Side-chain changes in an antibody Fv directed at an AraC family regulator

The site on this target, an AraC family transcriptional regulator from Conexibacter, posed a mixed chemical problem. Its helices and loops placed arginines and threonines close to small aliphatic and aromatic side chains, so a binder had to accommodate charged, polar and nonpolar groups on one surface. All structures and binding effects described here were computed, and none was measured.

Target sequence, possibly a single domain of the protein: MQRPDTVHTRTQLYARAIEIVEREHGTQIEIDAVAARLTTSRRQLQRAFTEIGRTTFRRHLTAVRMANAARLLTDPSLTVGAVARRVGYSQQAQFAKSFRAHFGSLPSEYRRERIVVAVR

Starting Fv: VH: QVQLVQSGAEVKKPGASVKLSCKASGFTITDYWISWVRQAPGQGLEWMGEIAISYGIINYAQKFQGRVTITADTSTSTAYMELSSLRSEDTAVYYCARAPVPTDDQPDPPLNLDFDSWGQGTLVTVSS VL: DIQMTQSPSSLSASVGDKVTITCHASQGLIYAVAWYQQKPGKAPKPLIYAASNLESGVPSRFSGGGSGADYTLTISSLQPEDFATYYCQQLLGTPLTFGQGTKVEIK

Predicted complex (target, then binder):
């Protein structure tokens, strides 16, 4: 059984955590470090993601990384490898696998569909 | 076969309570969120709340806080929703629906987190 | 709470038409959007999860798109069985709000 003040507290905790993930997804962000910064435990932070976000910290981080990757792929000055590193992947093959799982196409295929061909 | 089978239609007077059931079969109820969604005649879908039994988590929409109680009985694989202090505007079809509770063990493909299975609905009529 | 605004609220179309329904959220959703089809007297049927992924058994004429706060459901060539009401839903966080619905009617 949940009390209303407990749900309110977890809502605030979740909101602050997703702000941190949005800003820092390109780094080696870890749930333990985020929990420490929010003066909470790993367990309480994971519970906030489950209860409020209906997801997990790791899944939310991956979703944020993929959303930002999709946005960055519209910039033709960035290689696919550069996009992968900017969103926190050290290996392009792992990035490509995750991207395909989330969007149904490889990053290069996704980019080709979205870049306006410049007239020269 | 994944099924959510709901209890039958109810007619209630204003001020009464109603308790609806949603029996799950074909899946392990404790692996899922069970949500309650209502639809007044000619109106859209309104999320009321949900339960995740394995986590001991119950969430209510603020509009229903204090009037709605969601429970579950794992021995019968049945979720319940009780709505008290009924008003005529509570006349609606009440649906239960499930969504998976995610884990960290497979983070890459996005989970299908939508309501992938719905009960048939229960009409509750509140007449003055 | 995250508000979901669907447009149009209704439309009339002919078999074979391309139909686009939009859903605007009060904040970005990170593709946490589902689409449902509902016919009179029936429970909603899931169509699209995670903004663009078809549910099993859903015809390929249905597609989902969008990003940020703005998402779309497209039916590329409307069929007689597609006359129904369509709902978007945000799944970023509780409360899990729906759009108000779009009724697609035969012209």
């Amino acid at each position: 059984m949940q009390r209303p003040d407990t749900v309110h507290t977890r809502t605030q905790l979740y909101a602050r955590a997703i702000e941190i993930v949005e800003r820092e997804h390109g780094t080696q962000i870890e749930i333990d470090a985020v929990a420490a910064r929010l003066t909470t435990s790993r367990r309480q932070l994971q519970r906030a993601f489950t209860e409020i976000g209906r997801t997990t910290f790791r899944r939310h981080l991956t979703a944020v990384r993929m959303a930002n990757a999709a946005r960055l792929l519209t910039d033709p000055s960035l290689t696919v490898g550069a996009v992968a590193r900017r969103v926190g992947y050290s290996q392009q093959a792992q990035f490509a696998k995750s991207f395909r799982a989330h969007f149904g196409s490889l990053p290069s295929e996704y980019r080709r569909e979205r870049i306006v061909v410049a007239v020269r | 076969q994944v099924q959510l089978v709901q209890s039958g239609a109810e007619v209630k007077k204003p001020g009464a309570s109603v308790k609806l059931s949603c029996k799950a079969s074909g899946f392990t109820i404790t692996d899922y969120w069970i949500s309650w969604v209502r639809q007044a005649p000619g109106q859209g879908l309104e999320w009321m709340g949900e339960i995740a039994i394995s986590y001991g988590i119950i969430n209510y929409a603020q509009k229903f806080q204090g009037r709605v109680t969601i429970t579950a009985d794992t021995s019968t694989s049945t979720a319940y929703m009780e709505l008290s202090s009924l008003r005529s505007e509570d006349t609606a079809v009440y649906y239960c629906a499930r969504a998976p509770v995610p884990t960290d063990d497979q983070p890459d493909p996005p989970l299908n987190l939508d309501f992938d299975s719905w009960g048939q609905g229960t009409l509750v009529t509140v007449s003055s | 709470d995250i508000q979901m605004t669907q447009s149009p609220s209704s439309l009339s179309a002919s078999v074979g038409d391309k139909v686009t329904i939009t859903c605007h959220a009060s904040q970005g959703l990170i593709y946490a959007v589902a689409w449902y089809q509902q016919k009179p007297g029936k429970a909603p049927k899931p169509l699209i999860y995670a903004a663009s992924n078809l549910e099993s058994g859903v015809p390929s004429r249905f597609s989902g798109g969008g990003s940020g706060a703005d998402y779309t459901l497209t039916i590329s060539s409307l069929q007689p069985e597609d006359f129904a009401t369509y709902y978007c839903q945000q799944l970023l966080g509780t409360p899990l709000t729906f759009g108000q619905g779009t009724k697609v009617e035969i012209k």

Residues are numbered sequentially along each chain. Antibody residues are marked heavy-chain or light-chain, and unmarked residues belong to the target. In the starting model, heavy-chain CDR-H2 lay against T50 and E51, and the long CDR-H3 ran past R54 to R59. The light chain reached Y14, I52, A63, V64, A67 and F103. Each round altered the incumbent, meaning the best design up to that point, and was compared with it.

Round 1. The interaction between the target and the light-chain G93M variant was predicted to benefit. The glycine, in CDR-L3, had only grazed I52 and G53, whereas methionine rested against Y14. A flexible, sulfur-containing side chain suits an aromatic face, and it probably filled space that glycine had left empty. Elsewhere, heavy-chain D104 lost a hydrogen bond to Q46 and gained contact with R58. The variant became the incumbent.

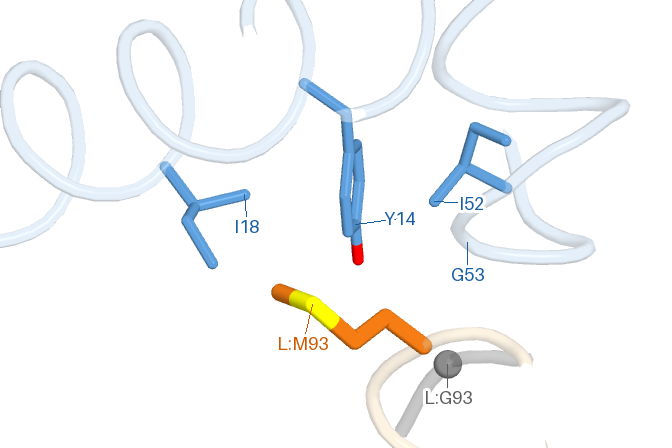
Light-chain G93M beside Y14, I18, I52 and G53, with the old side chain in gray, the new one in orange and target residues in blue. Throughout, dashed lines are the polar contacts of just the one model drawn; some don't hold up in repeat predictions, and the text doesn't count them.

Round 2. For light-chain N53R, the computed verdict was neutral. The CDR-L2 asparagine had made marginal contact with H102. The longer arginine formed a hydrogen bond to the backbone of A101, while heavy-chain L111 lost its contact with H102. The gain and loss may have offset each other, and an exposed hydrogen bond often adds little because water can supply the same interaction. The incumbent was retained.

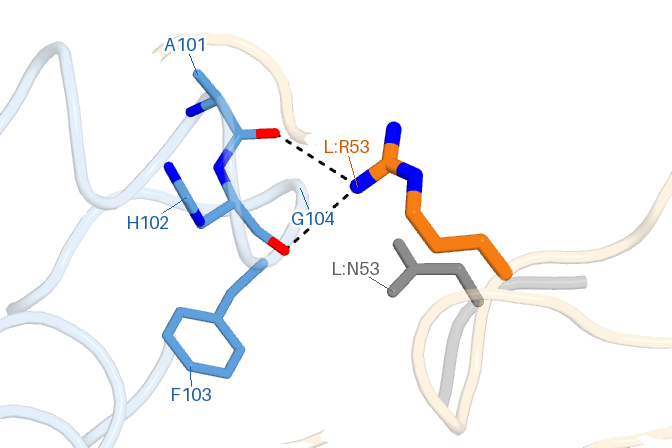
Light-chain N53R near A101, H102 and F103.

Round 3. All told, the heavy-chain P109D variant was predicted to bind more strongly. Both proline and aspartate at this CDR-H3 position bonded to R59 through their backbone, so the differences lay in the surrounding loop. Heavy-chain P107 and D108 gained backbone hydrogen bonds to T62 and H102, respectively, and heavy-chain P110 settled against A101. Heavy-chain P102 lost contact with R59, as did heavy-chain L111 with H102. Removing the proline ring may have let the loop seat better, and a negative charge may have suited the nearby arginines, although the new aspartate showed no salt bridge. The change was carried forward.

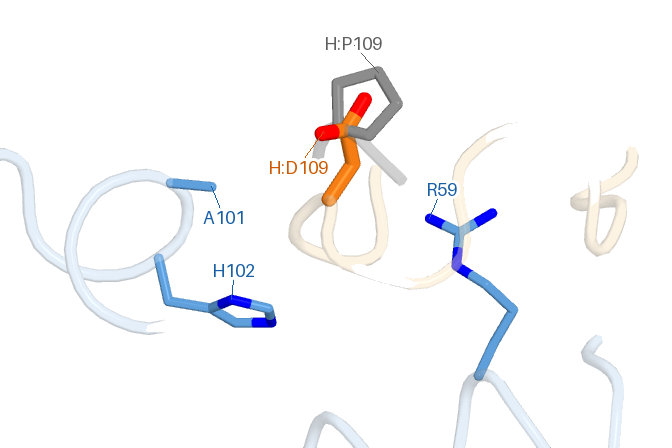
Heavy-chain P109D with R59, A101 and H102.

Round 4. The modelled interaction suffered with heavy-chain E50W. The CDR-H2 glutamate had formed a salt bridge with R54, which tryptophan replaced with only a glancing contact to E51. Heavy-chain L113 moved against R54, but heavy-chain I57 lost contact with T50, and heavy-chain P107 and P110 lost backbone hydrogen bonds to T62 and R59. The likeliest cause was that a bulky, neutral ring left the enclosed arginine without its counter-charge. The glutamate was kept.

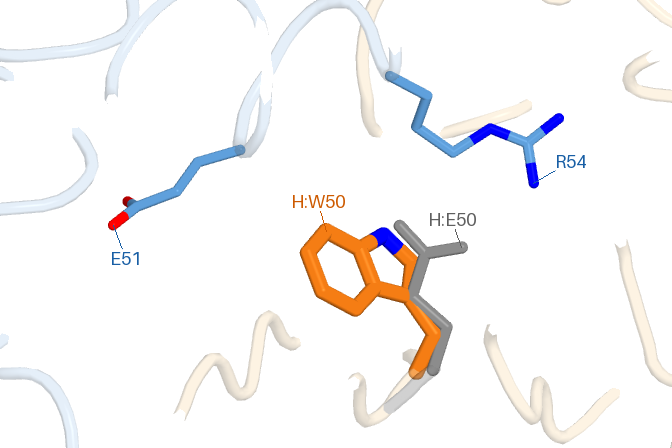
Heavy-chain E50W next to E51 and R54.

Round 5. Heavy-chain P102L received a neutral predicted verdict. In CDR-H3, the proline had lain against R54 and T55, and leucine shifted to T55 and R59. Heavy-chain L113 picked up R54, and heavy-chain L111 moved from T55 to A63. Contacts of heavy-chain P110 with A101 and light-chain M93 with I52 disappeared. Nonpolar contact appeared to have been redistributed with no net benefit, and the incumbent stood.

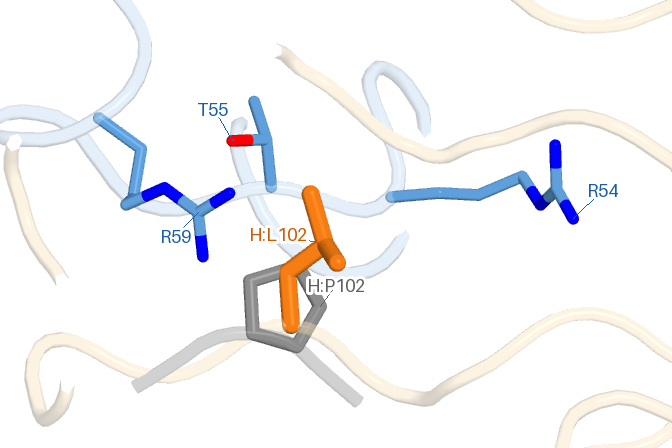
Heavy-chain P102L among R54, T55 and R59.

Round 6. Overall, the heavy-chain T103Q variant was expected to bind more weakly. Glutamine preserved the backbone hydrogen bond that the CDR-H3 threonine had made to R59, and no other contact differed. The contacts therefore did not explain the loss. The change was discarded.

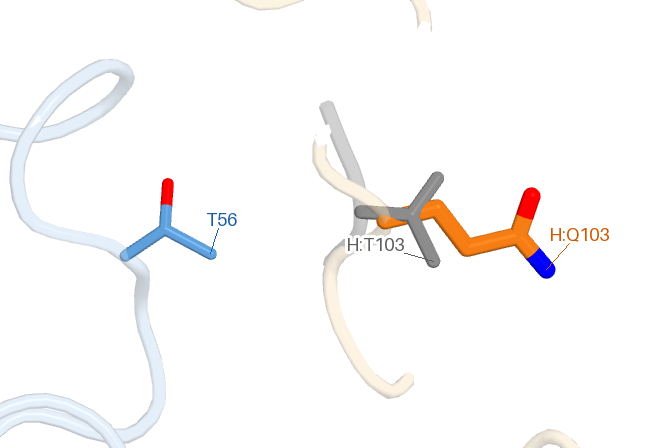
Heavy-chain T103Q near T56.

Round 7. With heavy-chain A99Q, heavy-chain L111S and light-chain Y31F together, the predicted interaction suffered greatly. Heavy-chain Q99 remained as distant a partner for R54 as the alanine had been. Heavy-chain S111 traded the leucine's nonpolar contact with T55 and R59 for a hydrogen bond to T55. Light-chain F31, in CDR-L1, kept F103 but exchanged A67 for H102. CDR-H2 also shifted, gaining backbone bonds to Q2 while losing the contact of heavy-chain I57 with T50 and the bond from heavy-chain N59 to the E51 backbone. New polar contacts may have been poor compensation for lost packing, but no single change could be blamed. None was kept.

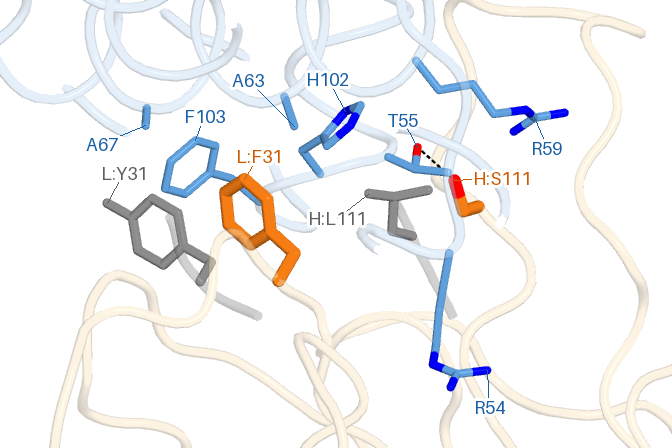
Light-chain Y31F and heavy-chain L111S with T55, R59, A67, H102 and F103.

Round 8. For heavy-chain P110G, light-chain I30V and light-chain Y31L combined, the computed verdict was a gain. The two smaller CDR-L1 side chains kept their partners, with valine against A63 and V64 and leucine against A67 and F103. Compact aliphatic groups plausibly fitted this nonpolar patch more comfortably. The glycine gave up the proline's backbone bond to R59 and its close contact with A101 and H102. CDR-H3 rearranged, with heavy-chain D104 bonding through its backbone to R58 and heavy-chain P107 switching its backbone bond from T62 to R59. This round alone could not apportion the credit, and all three changes entered the incumbent.

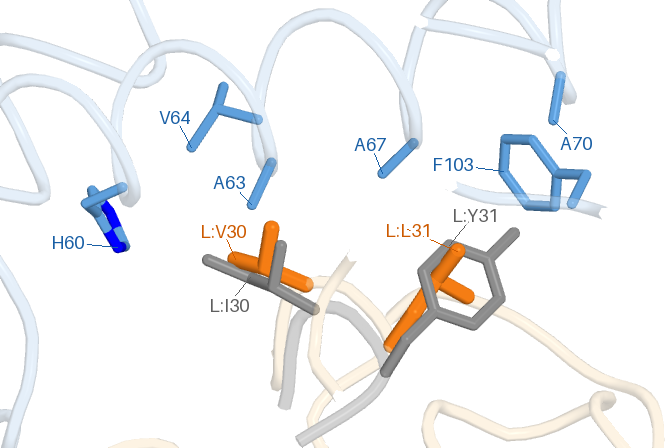
Light-chain I30V and Y31L against A63, V64, A67 and F103.

Round 9. On balance, the light-chain L92Y variant was predicted to bind more weakly. Tyrosine retained the CDR-L3 leucine's backbone hydrogen bond to Y14 and its contact with I18, and it also reached H60. However, heavy-chain D104 and P107 lost their backbone bonds to R58 and R59. The larger ring may have crowded the space between I18 and H60, so that the added contact came at the cost of overall fit. Leucine stayed.

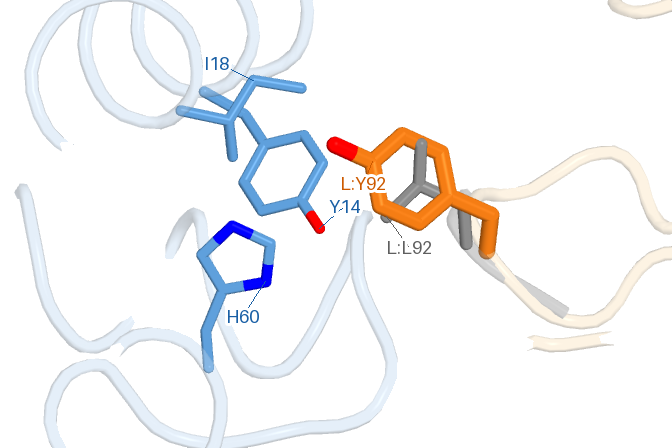
Light-chain L92Y with Y14, I18 and H60.

Round 10. The computed interaction was essentially unaffected by heavy-chain T103L. The threonine's backbone bond to R59 disappeared, and leucine found no lasting partner on the target. Heavy-chain D104 and P107 also lost their backbone bonds to R58 and R59, and heavy-chain P102 left T55. These losses did not account for a neutral result, particularly since glutamine had kept the bond in round 6 and fared worse. The individual backbone bonds of this loop appeared to be a poor guide to outcome. The incumbent remained.

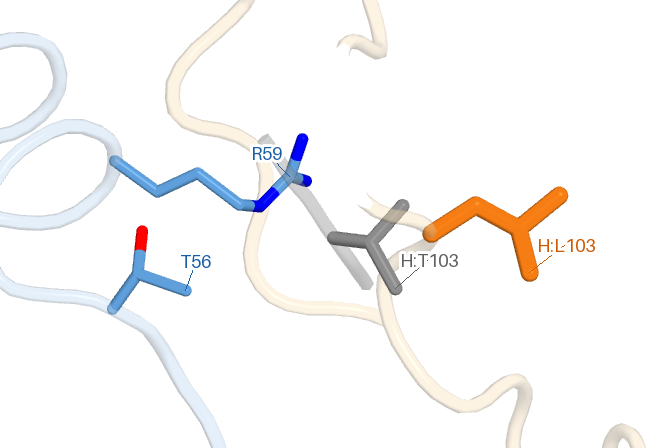
Heavy-chain T103L near T56 and R59.

Round 11. The predicted verdict on light-chain L31E was a loss. Leucine had nestled against A67 and F103, whereas glutamate only skimmed these residues and H102. Light-chain N53 also lost a hydrogen bond to the H102 backbone. A carboxylate is costly to strip of water, and this largely nonpolar patch apparently offered nothing in return. The change was not adopted.

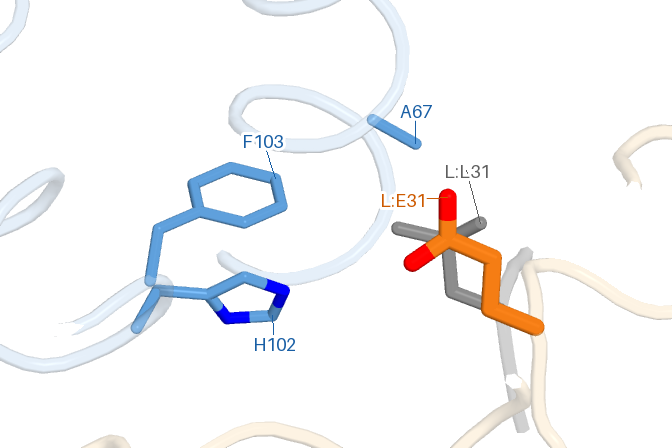
Light-chain L31E facing A67, H102 and F103.

Round 12. Taken together, heavy-chain Y55N, heavy-chain G110D and light-chain L92F were expected to weaken binding. In CDR-H2, asparagine lost most of the contact that the tyrosine ring had made with T50. The aspartate gained a backbone bond to R59, and heavy-chain D104 recovered its bond to Q46. Phenylalanine behaved like the tyrosine of round 9, keeping Y14 and I18 and adding H60. Reduced cover of T50 and an aromatic ring at light-chain position 92 were both plausible causes, but they could not be separated. The incumbent was unchanged.

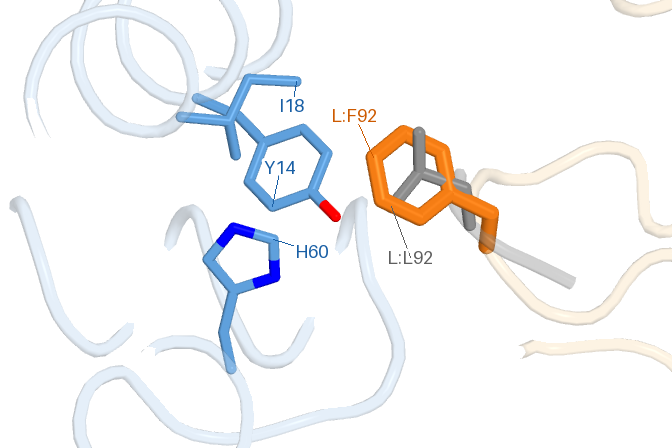
Light-chain L92F with Y14, I18 and H60.

Round 13. Modelled binding was about the same after heavy-chain G110P, which reversed one change from round 8. Unlike the loosely placed glycine, proline bonded through its backbone to R59 and lay against A101 and H102. Heavy-chain P107 returned to T62 and heavy-chain D108 to S98 and H102, while the backbone bond of heavy-chain D104 to R58 was lost. The two loop arrangements seemed about equally acceptable. This suggested that the round 8 gain had come mainly from one or both light-chain changes. Glycine was retained.

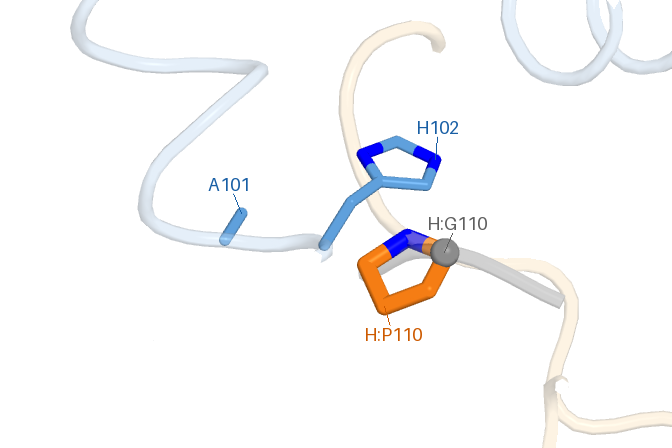
Heavy-chain G110P beside A101 and H102.

Round 14. For light-chain V30L, the computed verdict was a large loss. Valine had contacted both A63 and V64, but leucine held only V64. Light-chain N53 lost its bond to the H102 backbone, and heavy-chain D104 and P107 lost theirs to R58 and R59, although heavy-chain D108 regained S98. The original isoleucine, which has the same size as leucine, had also reached both residues. Shape therefore seemed to matter more than bulk, with branching at the beta carbon suiting this helix surface. The change was rejected.

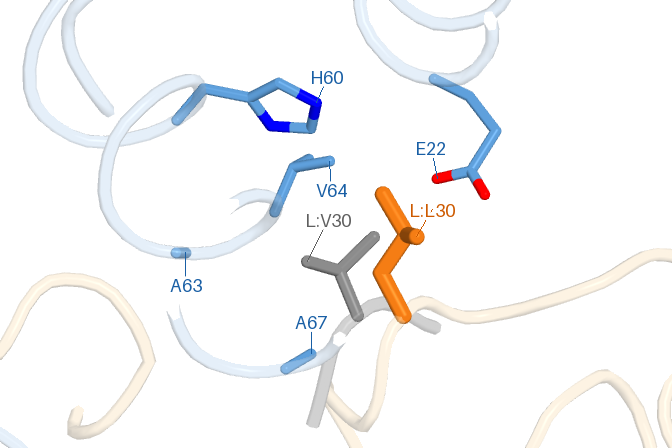
Light-chain V30L near H60, A63, V64 and A67.

The best design overall was the incumbent established in round 8. It carried heavy-chain P109D and P110G with light-chain I30V, Y31L and G93M. It was predicted to bind far better than the starting Fv, and its modelled interface was of high confidence.

Final Fv: VH: QVQLVQSGAEVKKPGASVKLSCKASGFTITDYWISWVRQAPGQGLEWMGEIAISYGIINYAQKFQGRVTITADTSTSTAYMELSSLRSEDTAVYYCARAPVPTDDQPDDGLNLDFDSWGQGTLVTVSS VL: DIQMTQSPSSLSASVGDKVTITCHASQGLVLAVAWYQQKPGKAPKPLIYAASNLESGVPSRFSGGGSGADYTLTISSLQPEDFATYYCQQLLMTPLTFGQGTKVEIK

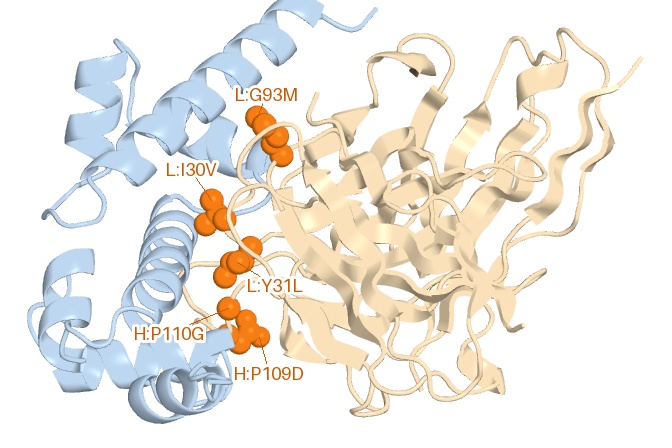
The whole final complex, with the target in pale blue, the binder in pale orange and side chains that differ from the start as orange spheres.

The predictions favored acidic partners for the target's arginines. Heavy-chain E50 paired with R54, which was also enclosed by heavy-chain W33 and P102 and light-chain T94 and L96. In the final model, heavy-chain D104 and D108 formed salt bridges with R58 and R59, respectively, although neither aspartate was varied. Within CDR-H3, aspartate was preferred to proline at position 109, while positions 102 and 110 tolerated the alternatives tested singly.

On the nonpolar surfaces, the predictions favored well-fitted aliphatic side chains in the light chain: a beta-branched residue at position 30 for A63 and V64, leucine at 31 for A67 and F103, leucine at 92 for I18, and methionine at 93 for Y14 and I52. They disfavored replacing heavy-chain E50 with a bulky neutral residue, glutamine at heavy-chain position 103, and, in the light chain, leucine at 30, an acid at 31 or an aromatic ring at 92.